Mutating a minibinder against a bacterial rhodanese domain-containing protein

Target, a bacterial rhodanese domain-containing protein: MKNSIRALLSIAIAAVAVSACNQQSLVSPHPAITNISVADAYKLYNENLTNMSFIVLDVRKPDEFSGGHITGAVNLNYQDPLFQQNAAALDKSKVYLVYCKAGTRSAKASEAMANMGFKKIYNMTGGFDSWSASGYPSEK

Starting minibinder: MTIQEKRAKRYFNNLVETKFKLNHLEIDILLQKKNPGSEEIKEKIEKTIKELEELEKIQIELIKELKQ

Predicted complex (target, then binder):
Amino acid sequence: MKNSIRALLSIAIAAVAVSACNQQSLVSPHPAITNISVADAYKLYNENLTNMSFIVLDVRKPDEFSGGHITGAVNLNYQDPLFQQNAAALDKSKVYLVYCKAGTRSAKASEAMANMGFKKIYNMTGGFDSWSASGYPSEK
Amino acid sequence: MTIQEKRAKRYFNNLVETKFKLNHLEIDILLQKKNPGSEEIKEKIEKTIKELEELEKIQIELIKELKQ
Repeated sequence: MKNSIRALLSIAIAAVAVSACNQQSLVSPHPAITNISVADAYKLYNENLTNMSFIVLDVRKPDEFSGGHITGAVNLNYQDPLFQQNAAALDKSKVYLVYCKAGTRSAKASEAMANMGFKKIYNMTGGFDSWSASGYPSEK
Repeated sequence: MTIQEKRAKRYFNNLVETKFKLNHLEIDILLQKKNPGSEEIKEKIEKTIKELEELEKIQIELIKELKQ
């Protein structure tokens, strides 16, 4: 009976250690990525109009971009099979404000860019839907 | 604020917005690697940005003088 309890405790300790490693791996935010609200992104946008190292990156499909986007944004489609190759041509030392329609694609694009060595990424949660609903600067 | 000061600030803001858009256009051209002469276009955009920065400096000094 005591040997069975000690074996179960040893298995439980090993399982907890494995779970802690997995949780650390799954939960650790990438230090290059900051998630920001649309309101905070608009403040950041206005503060960086003179900053030539600040880039607004729209990771939606081209037809979504043509239908309306943040004024001055550049389009780099995350769902393009060549996304990583295309992103690799960008200057990784610059600051990127990354957005999509609602935040899901831009979160994934931000992680891919951070893993490629991009130094500072702002992921705009709520995406262009929230930006346009707020009446912030947009163009076609 | 005087009419002259308002005009100088508006001109400065327009220079800033133009430079912002040119900086992003340069990245659009970089991402479109298929265009022949893209390196020459990039070089000309960078020269234009430098000239806009010089105009910004002139406008900043004018705005300072108009605030006296």

Every structure and every effect on binding described here is predicted by computation, not measured.

1. N23Y, in the binder's first helix, is predicted to be damaging relative to the starting design, which is the first incumbent. It replaces a small amide with a large aromatic ring. Neither sequence can be placed on the target with confidence, so there are no reliable contacts to explain the drop.

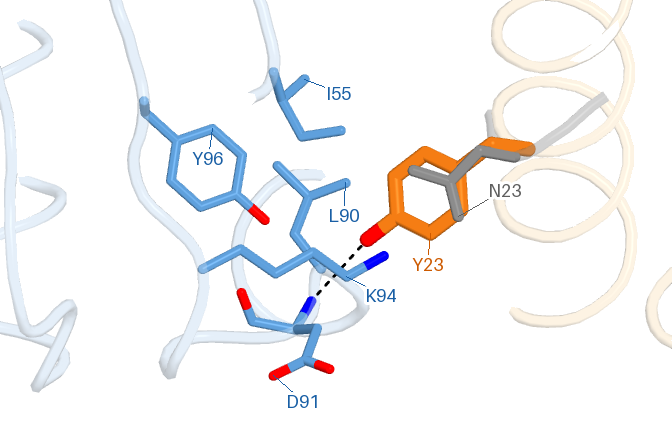
N23Y near target Ile55, Leu90 and Lys94, with the old binder overlaid on the new pose, the old side chain gray, the new one orange and target residues blue. In every panel, a dashed line is a polar contact in that particular model; the text follows the consensus of the predictions, so the two can differ.

2. L31Q, further along the first helix, is predicted to be tolerated, with no real change in rank. The placement of Leu31 is uncertain in the incumbent, and the polar Gln31 only grazes target Leu76. So marginal a contact offers little to build on, and the leucine stays.

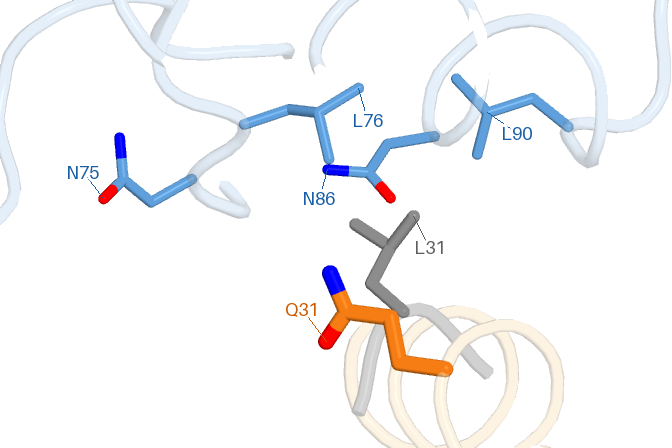
L31Q with target Asn75, Leu76, Asn86 and Leu90.

3. Q59R, in the second helix, ranks higher and becomes the incumbent. The binder now has a credible position on the target, yet Arg59 makes no lasting contact with it. The added positive charge may act through the binder's own helices or its overall charge, but the contacts do not explain the gain.

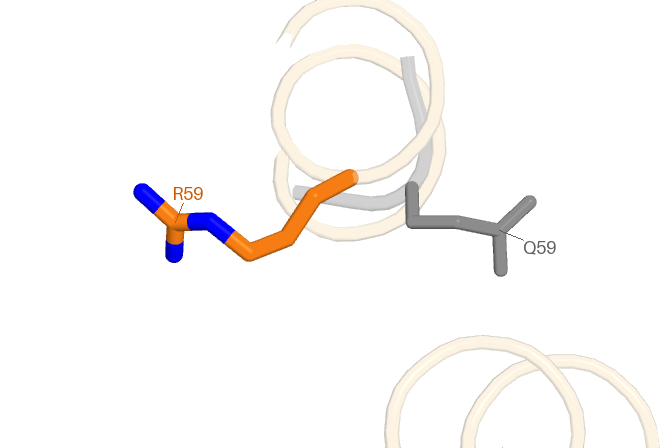
Q59R, with no target residue near enough to draw.

4. L30Q is predicted to be severely damaging. In the incumbent, Leu30 of the first helix rests against target Ala89 and Leu90, a nonpolar patch where a helix gives way to a loop. With glutamine, the binding mode becomes uncertain. An amide probably fits poorly here because neither target side chain can replace the hydrogen bonds it would make with water.

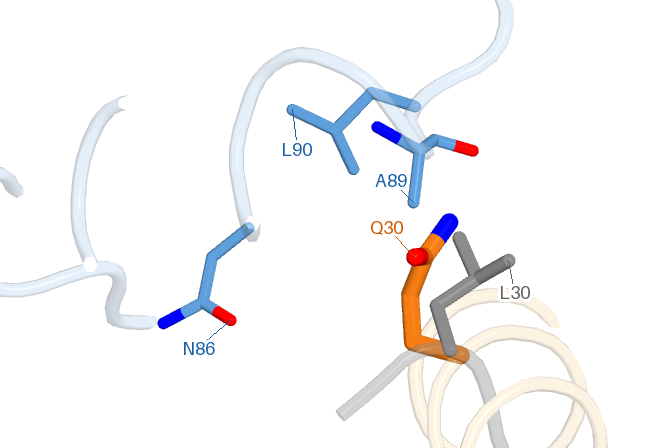
L30Q overlaid on the earlier pose, with target Asn86, Ala89 and Leu90.

5. N23Y, now on the Q59R background, again ranks lower. This time there is a starting contact to consider: binder Asn23 lies against Ile55 in a target strand. The tyrosine mutant has no dependable placement, which suggests that a bulky, rigid ring is hard to accommodate beside that strand.

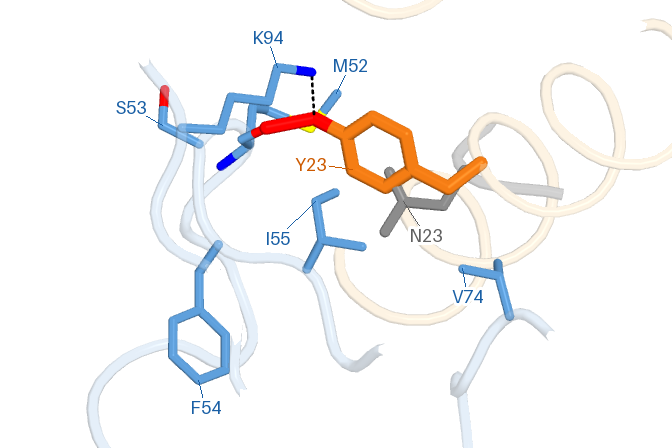
N23Y with target Met52, Phe54, Ile55 and Val74.

6. I27V leaves the ranking essentially unchanged and is predicted to be tolerated. Ile27, in the first helix, touches target Val74, while Val27 reaches both Val74 and Leu90. Valine is one carbon smaller but still branched and hydrophobic, which seems sufficient for this surface. With no clear gain, the incumbent keeps isoleucine.

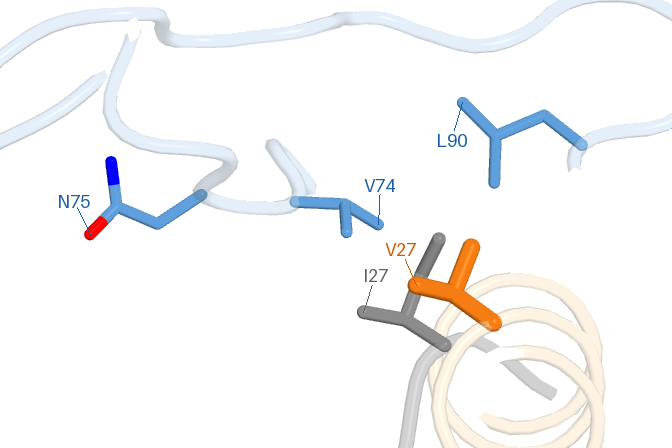
I27V with target Val74, Asn75 and Leu90.

7. For E26D, the prediction is heavily damaging. Glu26, in the first helix, forms a salt bridge with Lys94 in a target loop, whereas the aspartate mutant cannot be positioned reliably. The charge is the same, so the likely problem is reach, since aspartate is one methylene shorter. It is also less favorable in a helix.

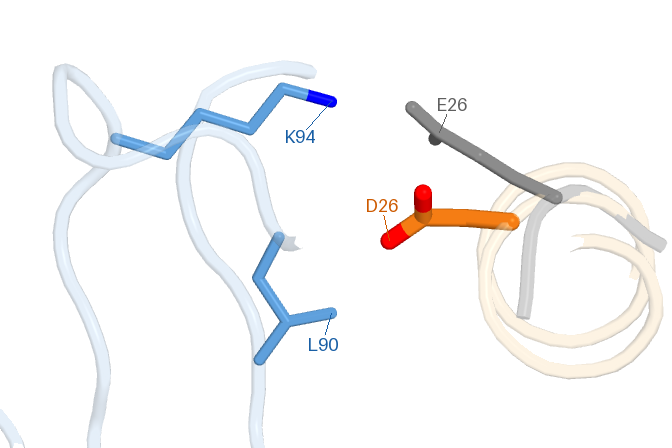
E26D overlaid on the earlier pose, with target Leu90 and Lys94.

8. H24L ranks far lower than the incumbent. His24 sits in the first helix against target Val74, and leucine might seem a natural partner for a valine, but the mutant loses its defined binding mode. The site may need the flat shape of the imidazole ring or its ability to hydrogen bond, and leucine offers neither.

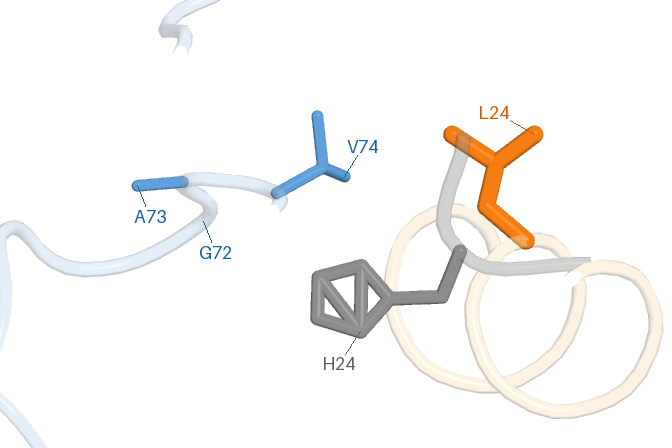
H24L overlaid on the earlier pose, with target Gly72, Ala73 and Val74.

9. F20L is predicted to be strongly damaging. Phe20, one helical turn before His24, lies over the target loop at Thr71 and Gly72. Glycine has no side chain, so it leaves backbone exposed for a flat ring to cover. Leucine leaves the pose in doubt, perhaps because it stays hydrophobic but lacks that broad face.

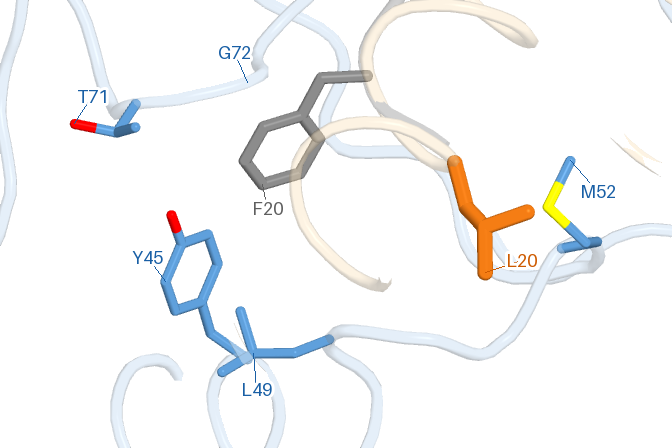
F20L overlaid on the earlier pose, with target Tyr45, Leu49, Thr71 and Gly72.

10. L22M is predicted to be highly advantageous and joins Q59R in the incumbent. At this first-helix position, both leucine and methionine touch Met52 in a target loop. The new contact appears elsewhere, between binder Lys19 and target Leu49. A flexible, unbranched side chain may let the helix settle against that loop, although this is a modest change to account for so large a gain.

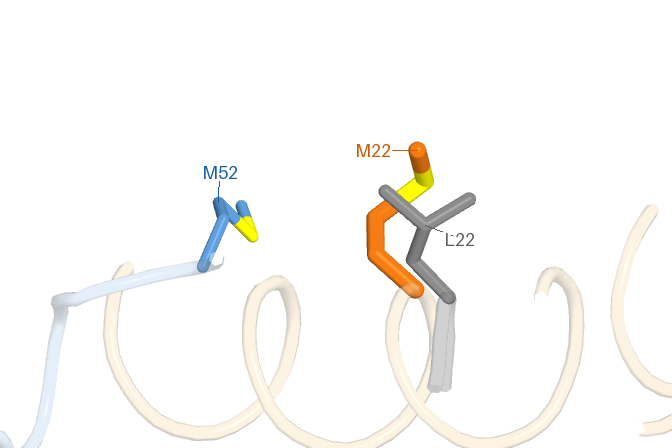
L22M with target Met52.

11. With I29V, the design ranks much lower. Ile29 belongs to the first helix but has no persistent contact with the target, and yet the valine mutant has no trustworthy placement. Interface contacts cannot explain this. The missing carbon, or valine's weaker preference for helices, may unsettle the binder's own fold.

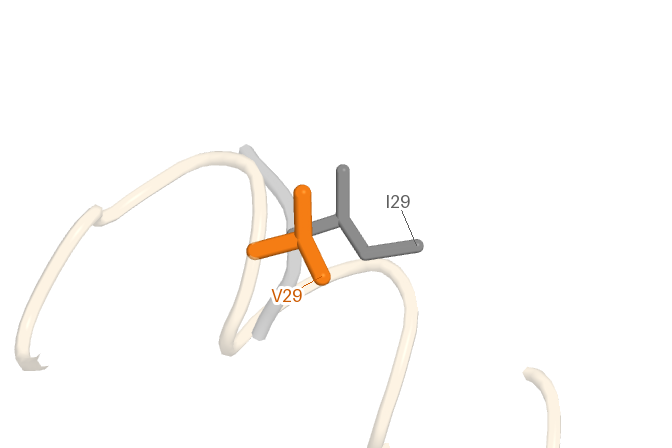
I29V, with no target residue near enough to draw.

12. D28N is predicted to be advantageous and is carried forward with Q59R+L22M. Neither aspartate nor asparagine at this first-helix position engages the target consistently, and binder Lys19 even loses a hydrogen bond to the backbone of target Asn51. Removing a negative charge may help, but the contacts leave the gain unexplained.

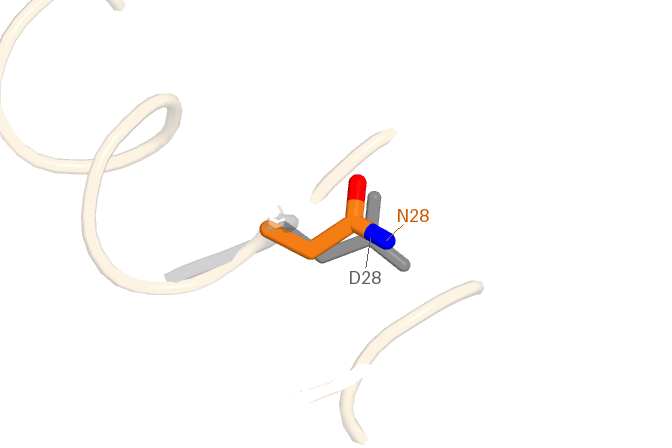
D28N, with no target residue near enough to draw.

13. I27K falls far lower in the ranking. Binder Ile27 now spans target Val74 and Leu90, and lysine leaves the complex without a well-defined arrangement. Unlike the valine tried earlier, lysine brings a charge to this hydrophobic surface, where shedding its surrounding water is probably costly.

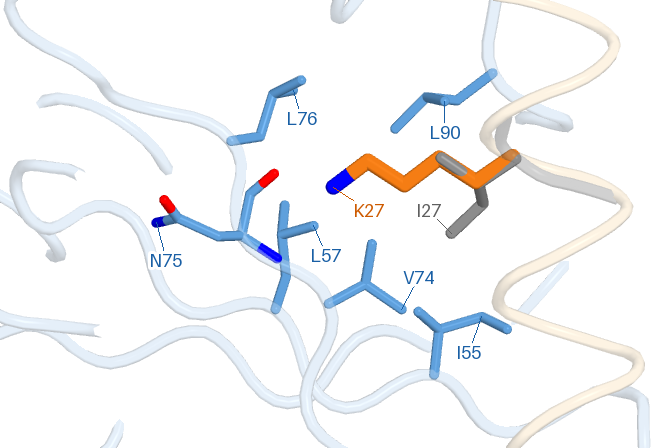
I27K overlaid on the earlier pose, with target Ile55, Val74, Leu76 and Leu90.

14. N23F is predicted to be very damaging. In the incumbent, Asn23 hydrogen bonds to the backbone of target Phe54 while resting against Ile55. The phenylalanine side chain cannot make that bond, and the mutant's position is unresolved. Together with the tyrosine results, this suggests that the site suits an amide better than an aromatic ring.

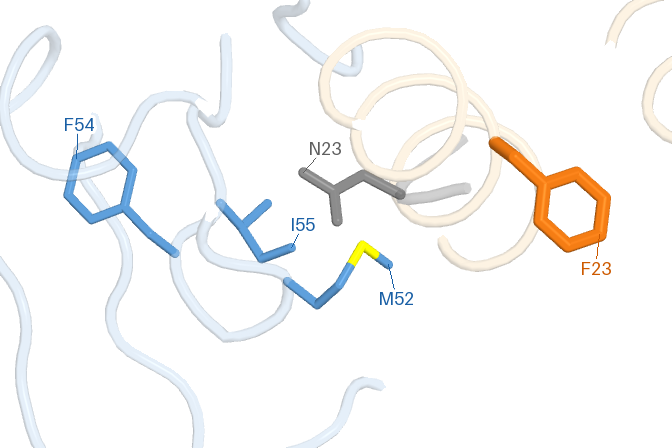
N23F overlaid on the earlier pose, with target Met52, Phe54 and Ile55.

15. M22L, which restores the original leucine, is predicted to be tolerated and ranks level with the incumbent. Either binder residue keeps the contact with target Met52. The large benefit of methionine in mutant 10 therefore does not show up once D28N is present; it may depend on the background or partly reflect variability in the predictions. Met22 is retained.

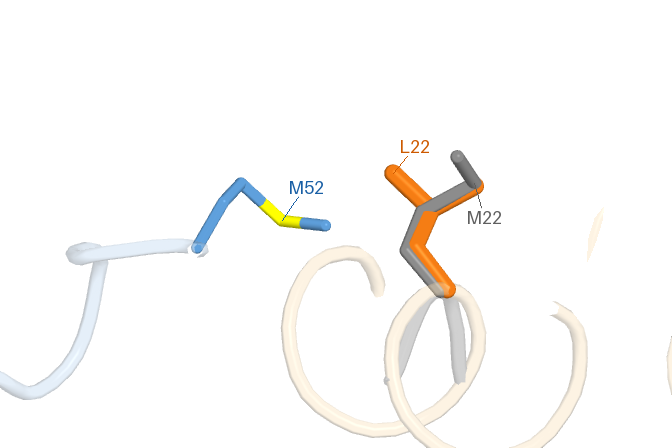
M22L with target Met52.

16. V16F ranks far lower. Val16, in the first helix, makes a compact hydrophobic contact with Leu49 in a target loop, and with phenylalanine no convincing pose emerges. The larger ring probably crowds the loop, so more hydrophobic surface need not help where a small side chain already fits.

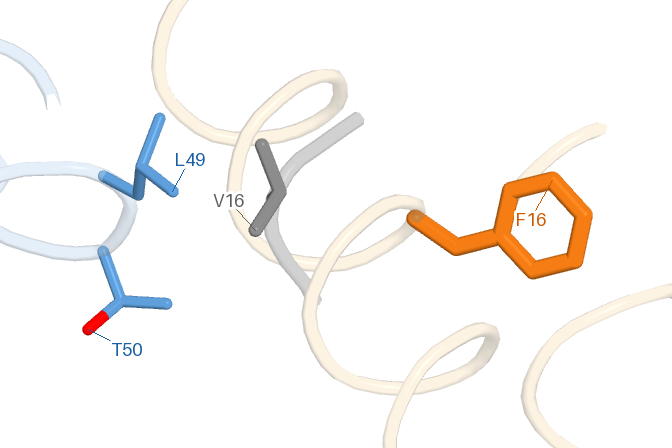
V16F overlaid on the earlier pose, with target Leu49 and Thr50.

17. I27E is predicted to be severely damaging. Glutamate replaces the isoleucine that contacts target Val74 and Leu90, and the binder's placement becomes unreliable. Both positive and negative charges fare badly here while valine is tolerated, which points to a need for nonpolar character.

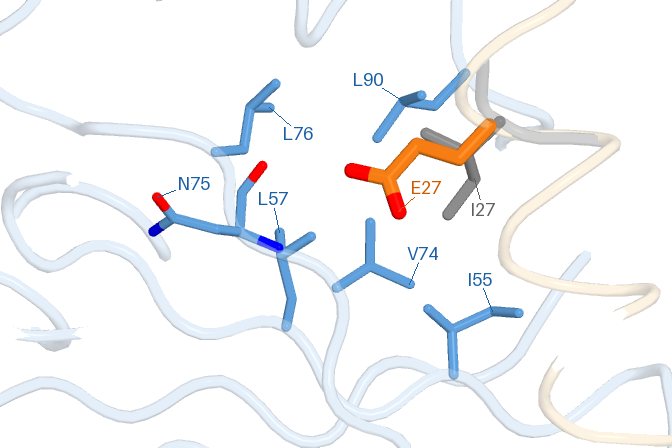
I27E overlaid on the earlier pose, with target Ile55, Val74, Leu76 and Leu90.

18. N23Q ranks about the same as the incumbent and is predicted to be tolerated. Gln23 keeps the hydrogen bond to the backbone of target Phe54, adds one to the backbone of Met52, and leans on Met52 instead of Ile55. Binder Lys19 and His24 gain hydrogen bonds to the backbones of target Asn48 and Gly72, respectively, and binder Phe20 meets target Tyr45. However, binder Leu30 loses touch with target Leu90. The longer amide appears to redistribute contacts without a net benefit, so Asn23 stays.

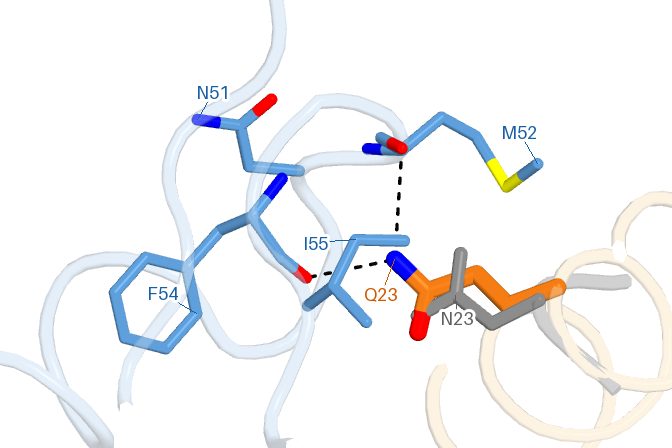
N23Q with target Asn51, Met52, Phe54 and Ile55.

The best design is L22M+D28N+Q59R, which ranks far higher than the start and has a confidently predicted interface: MTIQEKRAKRYFNNLVETKFKMNHLEINILLQKKNPGSEEIKEKIEKTIKELEELEKIRIELIKELKQ

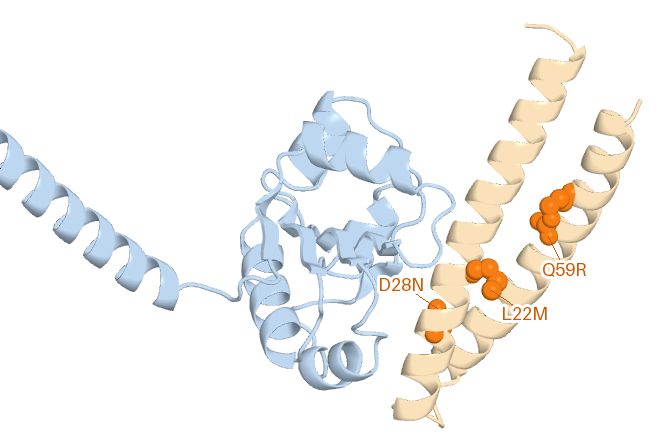
The final complex, with the target pale blue, the binder pale orange and the side chains that differ from the start as orange spheres.

For this target, the predictions favor an interface carried by the binder's first helix. At one end, binder Phe12, Val16, Lys19 and Met22 meet the target loop from Leu49 to Met52. Position 16 prefers compact valine to phenylalanine, and position 22 accepts methionine or leucine in the final background. Nearby, position 20 favors an aromatic ring over target Thr71 and Gly72.

In the middle, the favored side chains hydrogen bond to the target's backbone: an amide at binder position 23 reaches Phe54, and histidine at 24 reaches Ala73. Binder position 26 calls for glutamate, long enough to pair with target Lys94. Positions 27 and 30 need aliphatic side chains for the patch around target Val74 and Leu90. Beyond them, binder Leu31 contacts target Leu76 and Asn86, and binder Lys34 contacts target Gln85 and Ala89, though their preferences are little explored or untested.

Away from the interface, the predictions favor keeping binder Asn28, Ile29 and Arg59, for reasons the contacts do not reveal. They argue against aromatic rings at 16 and 23, leucine at 20 and 24, a shorter acid at 26, either charge at 27 and a polar amide at 30.